# Fitting a minibinder to a type II secretion protein E domain

The target is a bacterial type II secretion system protein E domain-containing protein: MQAVVAQQLIPKIGGGRVLALEIMVCTPAIRALVRDDKIHQIYSMMQAGQKYGMKTMNQSLAELYLTHKITIGDAMGRSSNPQELNETLSKKEQISNLV

The starting binder has 82 residues: DNESEKAIILILKLINKYAAQFDVDDDDPDADKEILKQIMDAYKELAKQNGFRNFEVSEDETYDDDDDDDDVRYYSTLTIFQ

Predicted complex (target, then binder):
Amino acid sequence: MQAVVAQQLIPKIGGGRVLALEIMVCTPAIRALVRDDKIHQIYSMMQAGQKYGMKTMNQSLAELYLTHKITIGDAMGRSSNPQELNETLSKKEQISNLV
Amino acid sequence: DNESEKAIILILKLINKYAAQFDVDDDDPDADKEILKQIMDAYKELAKQNGFRNFEVSEDETYDDDDDDDDVRYYSTLTIFQ
Repeated sequence: MQAVVAQQLIPKIGGGRVLALEIMVCTPAIRALVRDDKIHQIYSMMQAGQKYGMKTMNQSLAELYLTHKITIGDAMGRSSNPQELNETLSKKEQISNLV
Repeated sequence: DNESEKAIILILKLINKYAAQFDVDDDDPDADKEILKQIMDAYKELAKQNGFRNFEVSEDETYDDDDDDDDVRYYSTLTIFQ
């Protein structure tokens, strides 16, 4: 079993740095998707894999933005898929508005 | 087998917890590379304590064409395996 951890430091609002992560566990299913170059399916599995410690970069960036640690500009600029990040933020804002 | 699976899940959960608490009061982009290396070393030590002793490290730097050091982006990637 192997895991891959990617990380970057992001400018914090008010100064300093915070840490964003992407974590993948290389299960047999994910290895098969890598072989088949099916990136969207890998990403979906990672998003649903929080029970196994998996996290996408966009999930990490969204958490930092929604807790007011980074600006929206830095969150979007550090994402490899800003459109998907925007969808993630919209879903989390919908949940917040249901309070 | 079960111990190895439990160990990798534990390692990843601890890494997530560490990253969520991470906050550094340093605005020097030249220090970012060293900070990422120190964090990476902490991940390696945690993994070794749980029976994972092989690692591959990749470090990437991204510069904008504008020569603006404020836009320097450092990525580091650690692969953890037995």

The site centres on a target strand running from Q2 to L9. The binder lays its second strand alongside it, while two helices and their connecting loop cover neighbouring target residues, including R17, L19 and I23. Every structure and binding effect here comes from computation, with no experiment behind it.

Each design mutates the incumbent, the best binder so far, and is compared with it.

## The helices and the strand edge

I'm curious: are D27K and L36T predicted to leave the target bound more firmly? The binder's loop residue D27 touches target G15 and hydrogen-bonds to G16's backbone. L36, in helix 2, lies against target Q7, Q8 and L9, with a backbone hydrogen bond to Q7.

Prediction: No, about as firmly, so the starting design stays. K27 keeps only the G15 contact and T36 merely grazes the target, suggesting that the lost interactions are dispensable or offset by small shifts nearby.

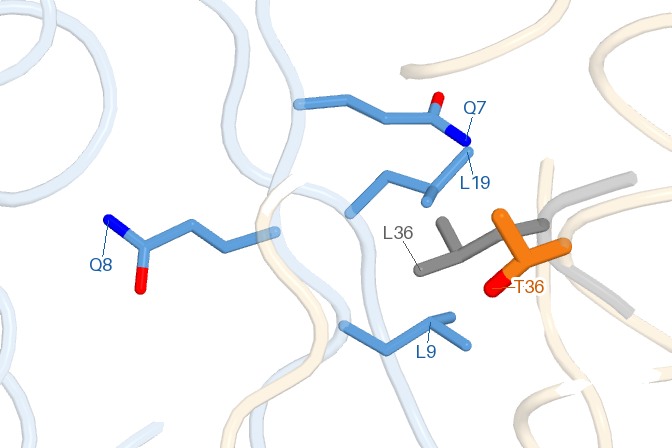
L36T beside target Q7, Q8, L9 and L19, with the old side chain gray, the new one orange and target residues blue. In every panel, a dashed line is a polar contact in that particular model; the text goes by what most predictions agree on, which may be fewer bonds.

Say we engineer in A19V and L78F. Gain, loss or no real change? A19, in helix 1, rests on target L19 and L21, while the binder's L78 pairs backbones with target V5.

Prediction: Loss. Both positions keep their contacts, but the binder's N16 loses its hydrogen bond to the backbone of target G53. The added bulk may nudge helix 1 out of place.

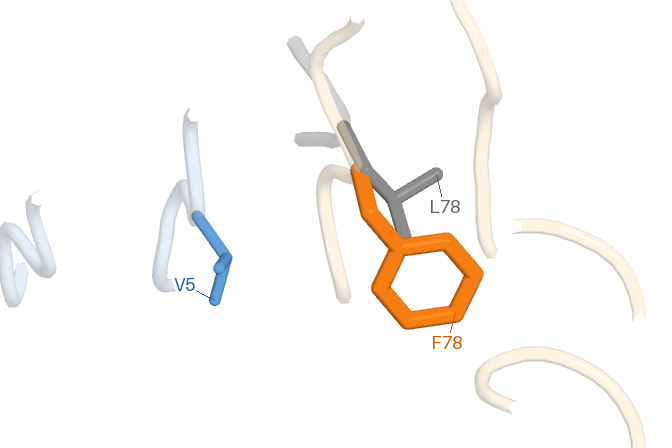
L78F beside target V5.

I'm worried I15L and M40L might wreck binding. Should I be? I15, in helix 1, sits against target V5, and M40, in helix 2, brushes target Q7.

Prediction: Yes, binding worsens. L40 gains contact with target Q7, but L15 only skims V5 and L21. Isoleucine's branching may fit this greasy spot better, though either mutation could be responsible.

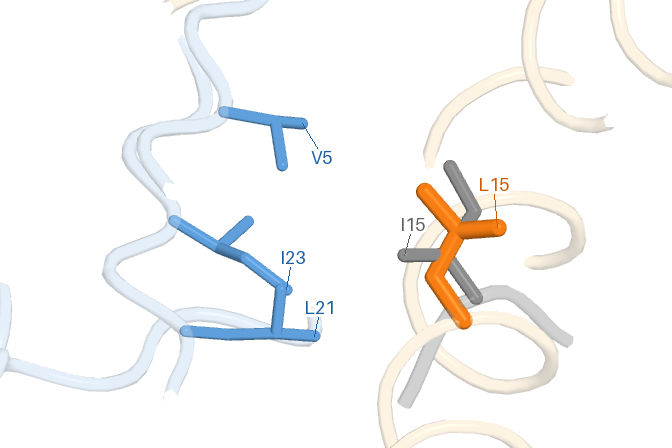
I15L among target V5, L21 and I23.

Judge the R73Y and F81Y variant: does binding drop? On the binder's strand, R73 hydrogen-bonds to the backbone of target G77 and leans on the similarly charged R78. F81 touches target Q2.

Prediction: No, it holds steady, and the incumbent stays. The tyrosines keep the contacts with target R78 and Q2. Relief from charge repulsion may balance the lost hydrogen bond.

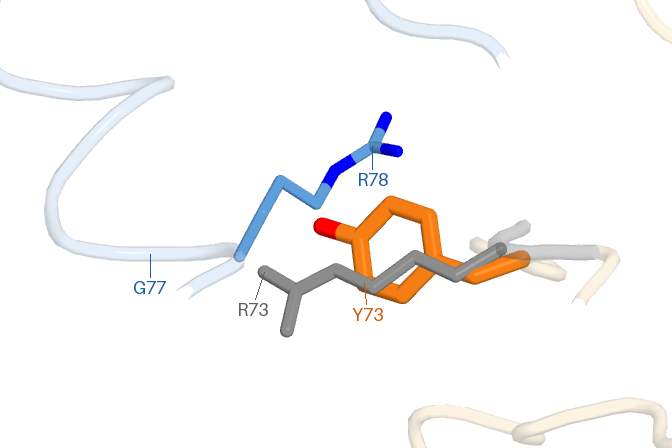
R73Y near target G77 and R78.

Would L12P and L36K make the binder better? L12, in helix 1, nestles against target A3 and I23, and L36 covers target Q7 through L9.

Prediction: Probably not; it looks far worse, and no reliable bound arrangement emerges. Proline cannot donate the backbone hydrogen bond a helix needs, so it is the natural suspect, although lysine also brings charge to a partly greasy patch.

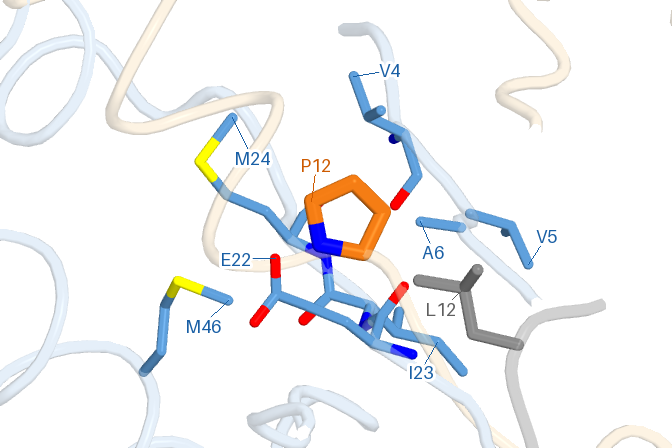
L12P, laid onto the earlier design's pose, with target V4, V5, A6, E22, I23, M24 and M46.

## The loop between the helices

Are I15L, F22N, T79S and F81H together expected to hold the target more firmly? The binder's loop residue F22 lies across target L9, V18 and L19, and I15 meets target V5. On the binder's strand, T79 grazes target Q2 through V4 and F81 touches Q2.

Prediction: No, far less firmly, and the binder's placement becomes uncertain. Swapping a large hydrophobic ring for a small amide plausibly costs important packing, but the mutations cannot be separated.

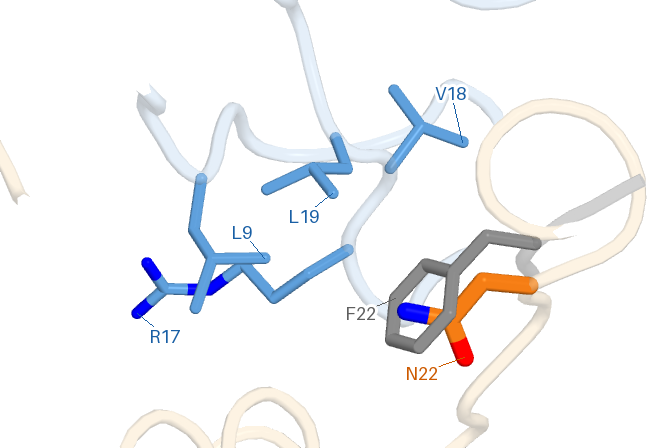
F22N with target L9, R17, V18 and L19.

Suppose we introduce F22W, L36I, I39D and Q82H. Gain, loss or no real change? F22 and L36 share target L9, I39 in helix 2 contacts target Q7 and L19, and the terminal Q82 brushes target M1.

Prediction: Loss. W22 keeps the ring's contacts and adds target R17, but I36 holds only L9. D39 hydrogen-bonds to target Q7 while giving up L19, so helix 2 may be losing useful hydrophobic cover.

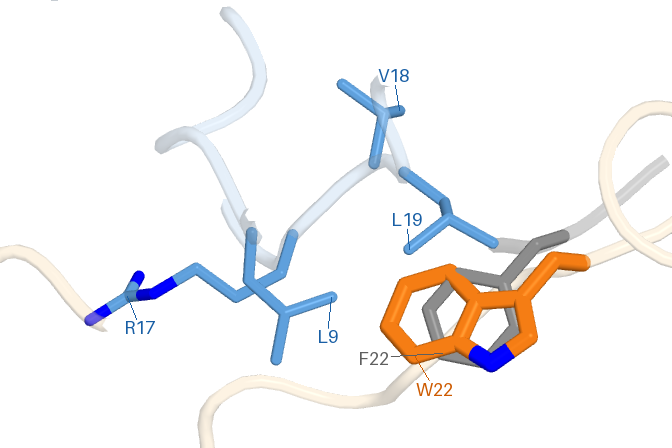
F22W with target L9, R17, V18 and L19.

Should I worry about I9W, F22I, Y74I and T77L? I9, in helix 1, touches target Y52, and F22 fills its hydrophobic patch. The binder's Y74 and T77 only skim the target strand.

Prediction: Yes, binding weakens. W9 still meets target Y52 and L77 gains V4 and A6, but I22 reaches only L19. The binder's N16 also loses its bond to target G53. Isoleucine may be too short to stand in for the ring.

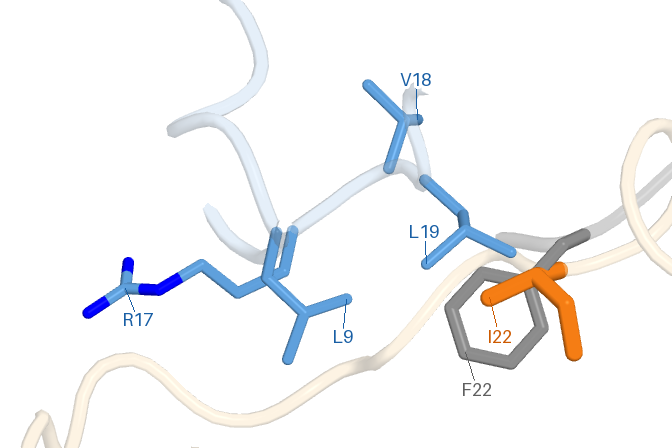
F22I with target L9, R17, V18 and L19.

Now judge V24S with D26N: does binding drop? In the binder's loop, V24 rests on target R17 and shares a backbone hydrogen bond with it. D26 grazes target G16 and R17.

Prediction: No, it climbs, and this becomes the incumbent. S24 keeps the backbone bond, N26 stays peripheral, and the binder's D25 forms a salt bridge with target K12. Removing a charge from this acidic loop may help it settle.

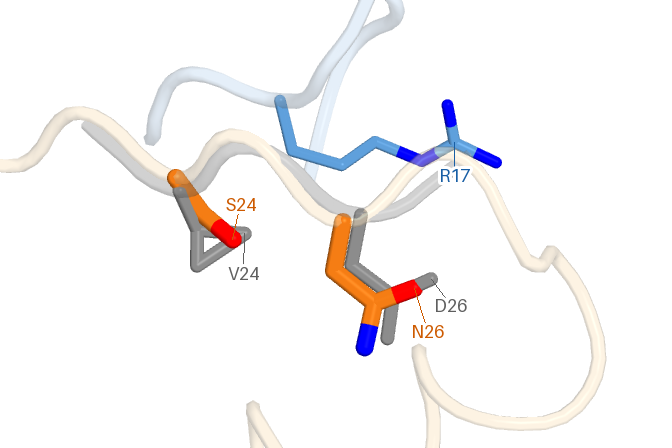
V24S and D26N beside target R17.

## Helix 1 and the paired strand

Would E5I and I80L improve the binder? E5, early in helix 1, touches target M1, and I80 pairs backbones with target A3.

Prediction: Probably not; it looks far worse. L80 extends the pairing to target Q2, but I5 makes no lasting contact. The binder's I8 loses target A3 and its N16 loses the G53 bond, hinting that helix 1 has shifted.

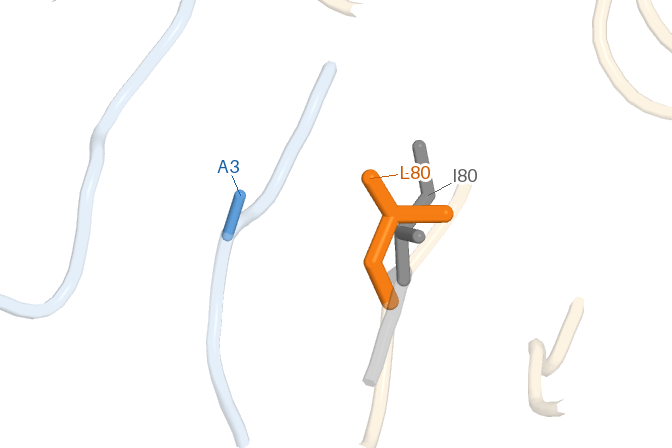
I80L beside target A3.

I wonder whether I9V and Y75T tighten the predicted grip. Do they? The binder's I9 contacts target Y52, and its strand residue Y75 lies on target Q8.

Prediction: No, binding is about the same, and the incumbent stays. V9 still reaches target Y52, while T75 only brushes Q7 and Q8. Neither position seems to need its extra bulk.

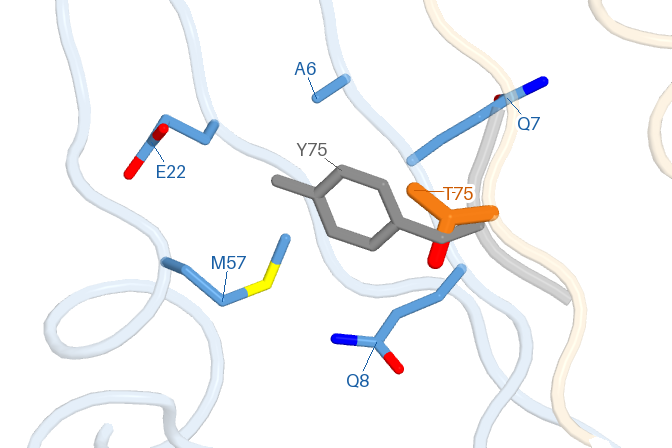
Y75T with target A6, Q7, Q8, E22 and M57.

Say we make N16Y and F81T. Gain, loss or no real change? N16, in helix 1, hydrogen-bonds to target K55 and the G53 backbone. F81 touches target Q2.

Prediction: Loss. Y16 settles against target L21 and K55 and hydrogen-bonds to E63, but abandons the amide's bonds. T81 has little hold on target Q2. Either loss could explain the decline.

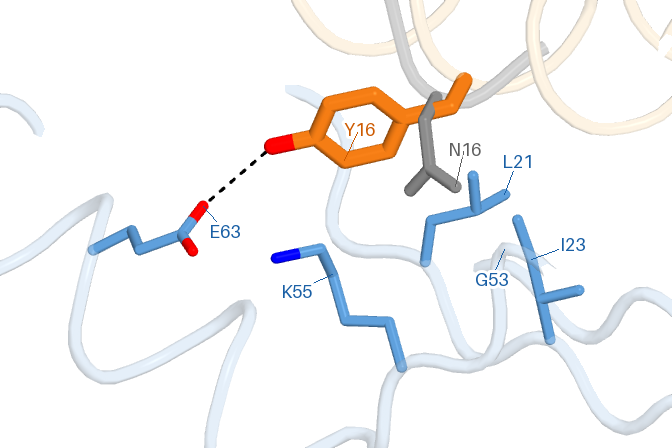
N16Y among target L21, I23, G53, K55 and E63.

Might I9V, N16Q, Y75T and S76A spoil binding? The binder's I9, N16 and Y75 meet target Y52, G53 with K55, and Q8, respectively. Its strand residue S76 bonds to target Q7 through both backbone and side chain.

Prediction: No, they should enhance it, and all four enter the incumbent. Q16 keeps the amide's hydrogen bonds and adds packing on target I23 and K55, while A76 retains the backbone pairing. Since I9V with Y75T changes little, the gain probably comes from glutamine's longer reach, S76A or both.

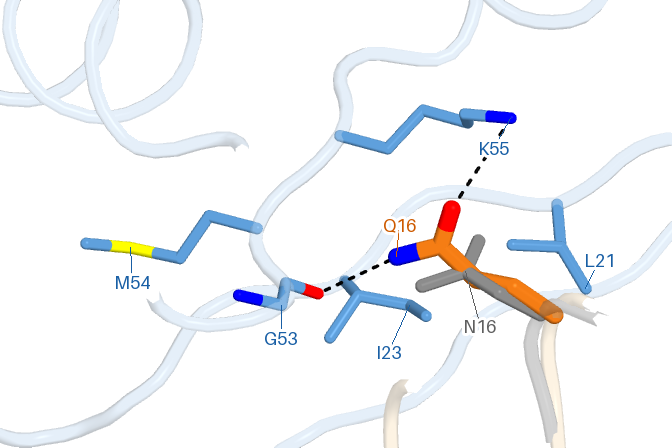
N16Q among target L21, I23, G53, M54 and K55.

Consider E5Y with Q16M: does binding drop? The binder's E5 touches target M1, while Q16 both packs on target I23 and K55 and hydrogen-bonds to G53 and K55.

Prediction: Yes, it drops. M16 preserves the packing but cannot replace the amide's hydrogen bonds. Y5 leaves target M1 and only grazes V25, T27 and Y52, so both mutations may contribute.

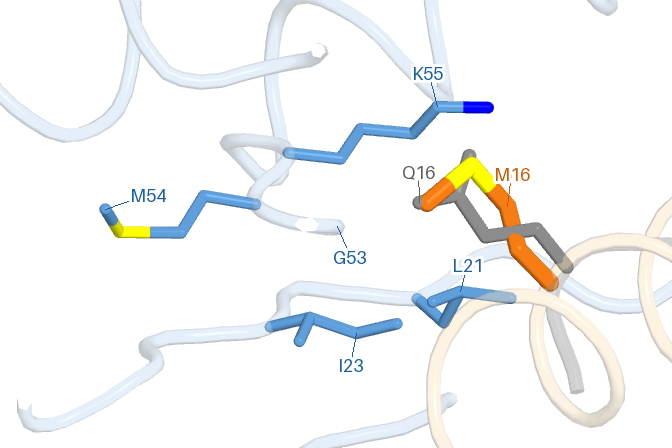
Q16M among target L21, I23, G53, M54 and K55.

## The loop and the target's N-terminus

Would F22M, N26L, D28L and R73Y make a better binder? F22 now spans target L9, R17, V18 and L19, and the loop's N26 and D28 brush target R17. R73 touches target Q8 and R78 and bonds to G77.

Prediction: Probably not; it looks worse. M22 holds only target L19, the leucines add no real contact, and Y73 drops the G77 bond. The binder's D27 trades target G15 and G16 for a salt bridge with R17. R73Y is tolerated alongside F81Y, which points toward the loop mutations.

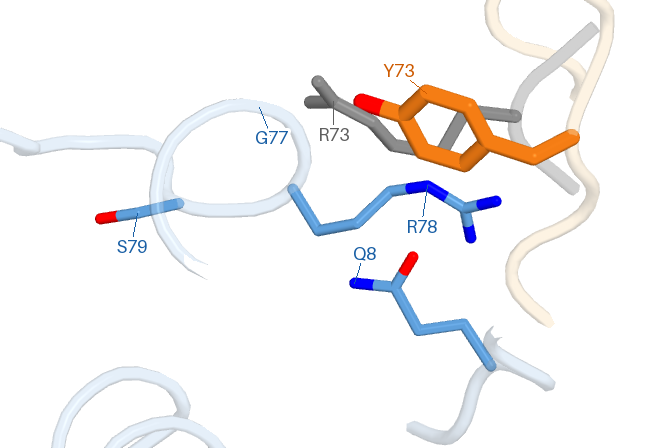
R73Y near target Q8, G77, R78 and S79.

Are I8L and D67Y predicted to leave the target bound more firmly? I8, in helix 1, rests on target M1 and A3. D67, in a binder loop, has no persistent target contact.

Prediction: Yes, more firmly, and both join the incumbent. L8 adds target Q2, perhaps fitting the start of the strand more snugly. Y67 makes no lasting contact either, so contacts cannot explain any part it plays.

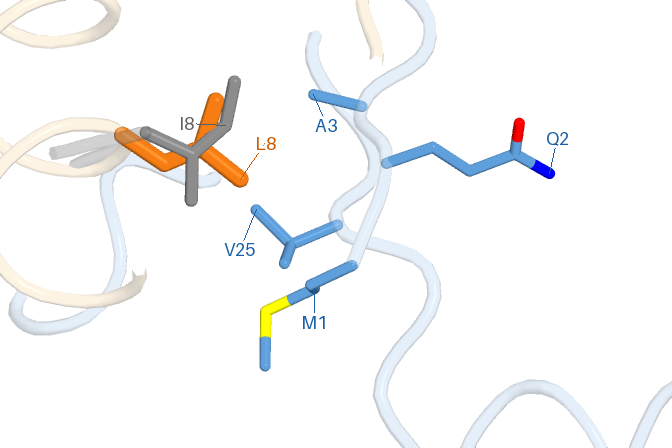
I8L with target M1, Q2, A3 and V25.

Say we build in L8F, F22M, Y43L and D71Q. Gain, loss or no real change? L8 covers target M1 through A3, and F22 spans its usual patch. Y43, in helix 2, touches and hydrogen-bonds to target Q7, while the loop residue D71 has no regular partner.

Prediction: A large loss. F8 adds target V25, but the binder's E5 loses M1. M22 gives up target R17 while keeping its hydrophobic neighbours, and L43 scarcely reaches Q7. Losing tyrosine's hydrogen bond and crowding at position 8 are both plausible causes.

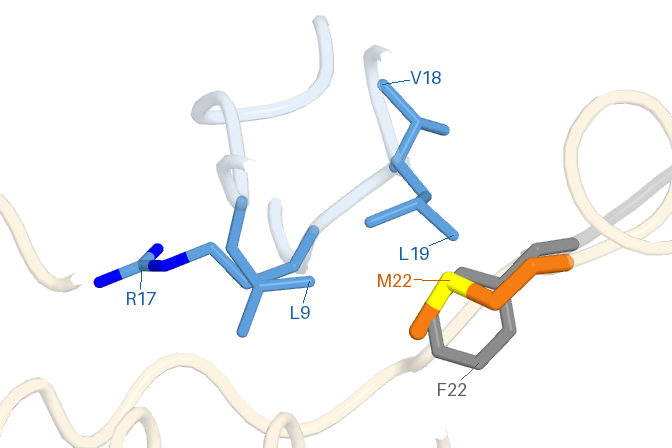
F22M with target L9, R17, V18 and L19.

## What this target wants

The best design carries I8L, I9V, N16Q, V24S, D26N, D67Y, Y75T and S76A. Its modelled interface is confident, and it is predicted to bind far better than the start.

Its sequence is: DNESEKALVLILKLIQKYAAQFDSDNDDPDADKEILKQIMDAYKELAKQNGFRNFEVSEDETYDDDYDDDDVRYTATLTIFQ

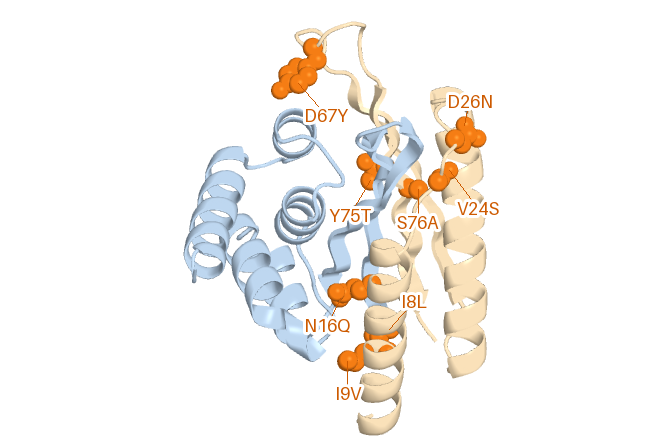
The final complex, with the target pale blue, the binder pale orange and side chains that differ from the start shown as orange spheres.

The predictions favor backbone pairing from binder positions 76, 78 and 80 to target Q7, V5 and A3, and from position 24 to R17. Beside this, they favor aliphatic side chains at 8, 12 and 39, isoleucine at 15, alanine at 19 and phenylalanine at 22. Every design replacing that ring fares worse, though always with other mutations aboard.

Among the binder's polar contacts, the predictions favor an amide at 16 reaching the target's G53 backbone, with glutamine also packing on I23. The best design keeps Y43 bonded to target Q7, E5 on M1, and salt bridges from D23 and D32 to target K12 and R17. Binder positions 9, 73 and 75 look more forgiving.

The predictions argue against proline in helix 1, charge at 39, and extra bulk that shifts the helix away from target G53. Most of these lessons come from combined mutations, so each remains an inference.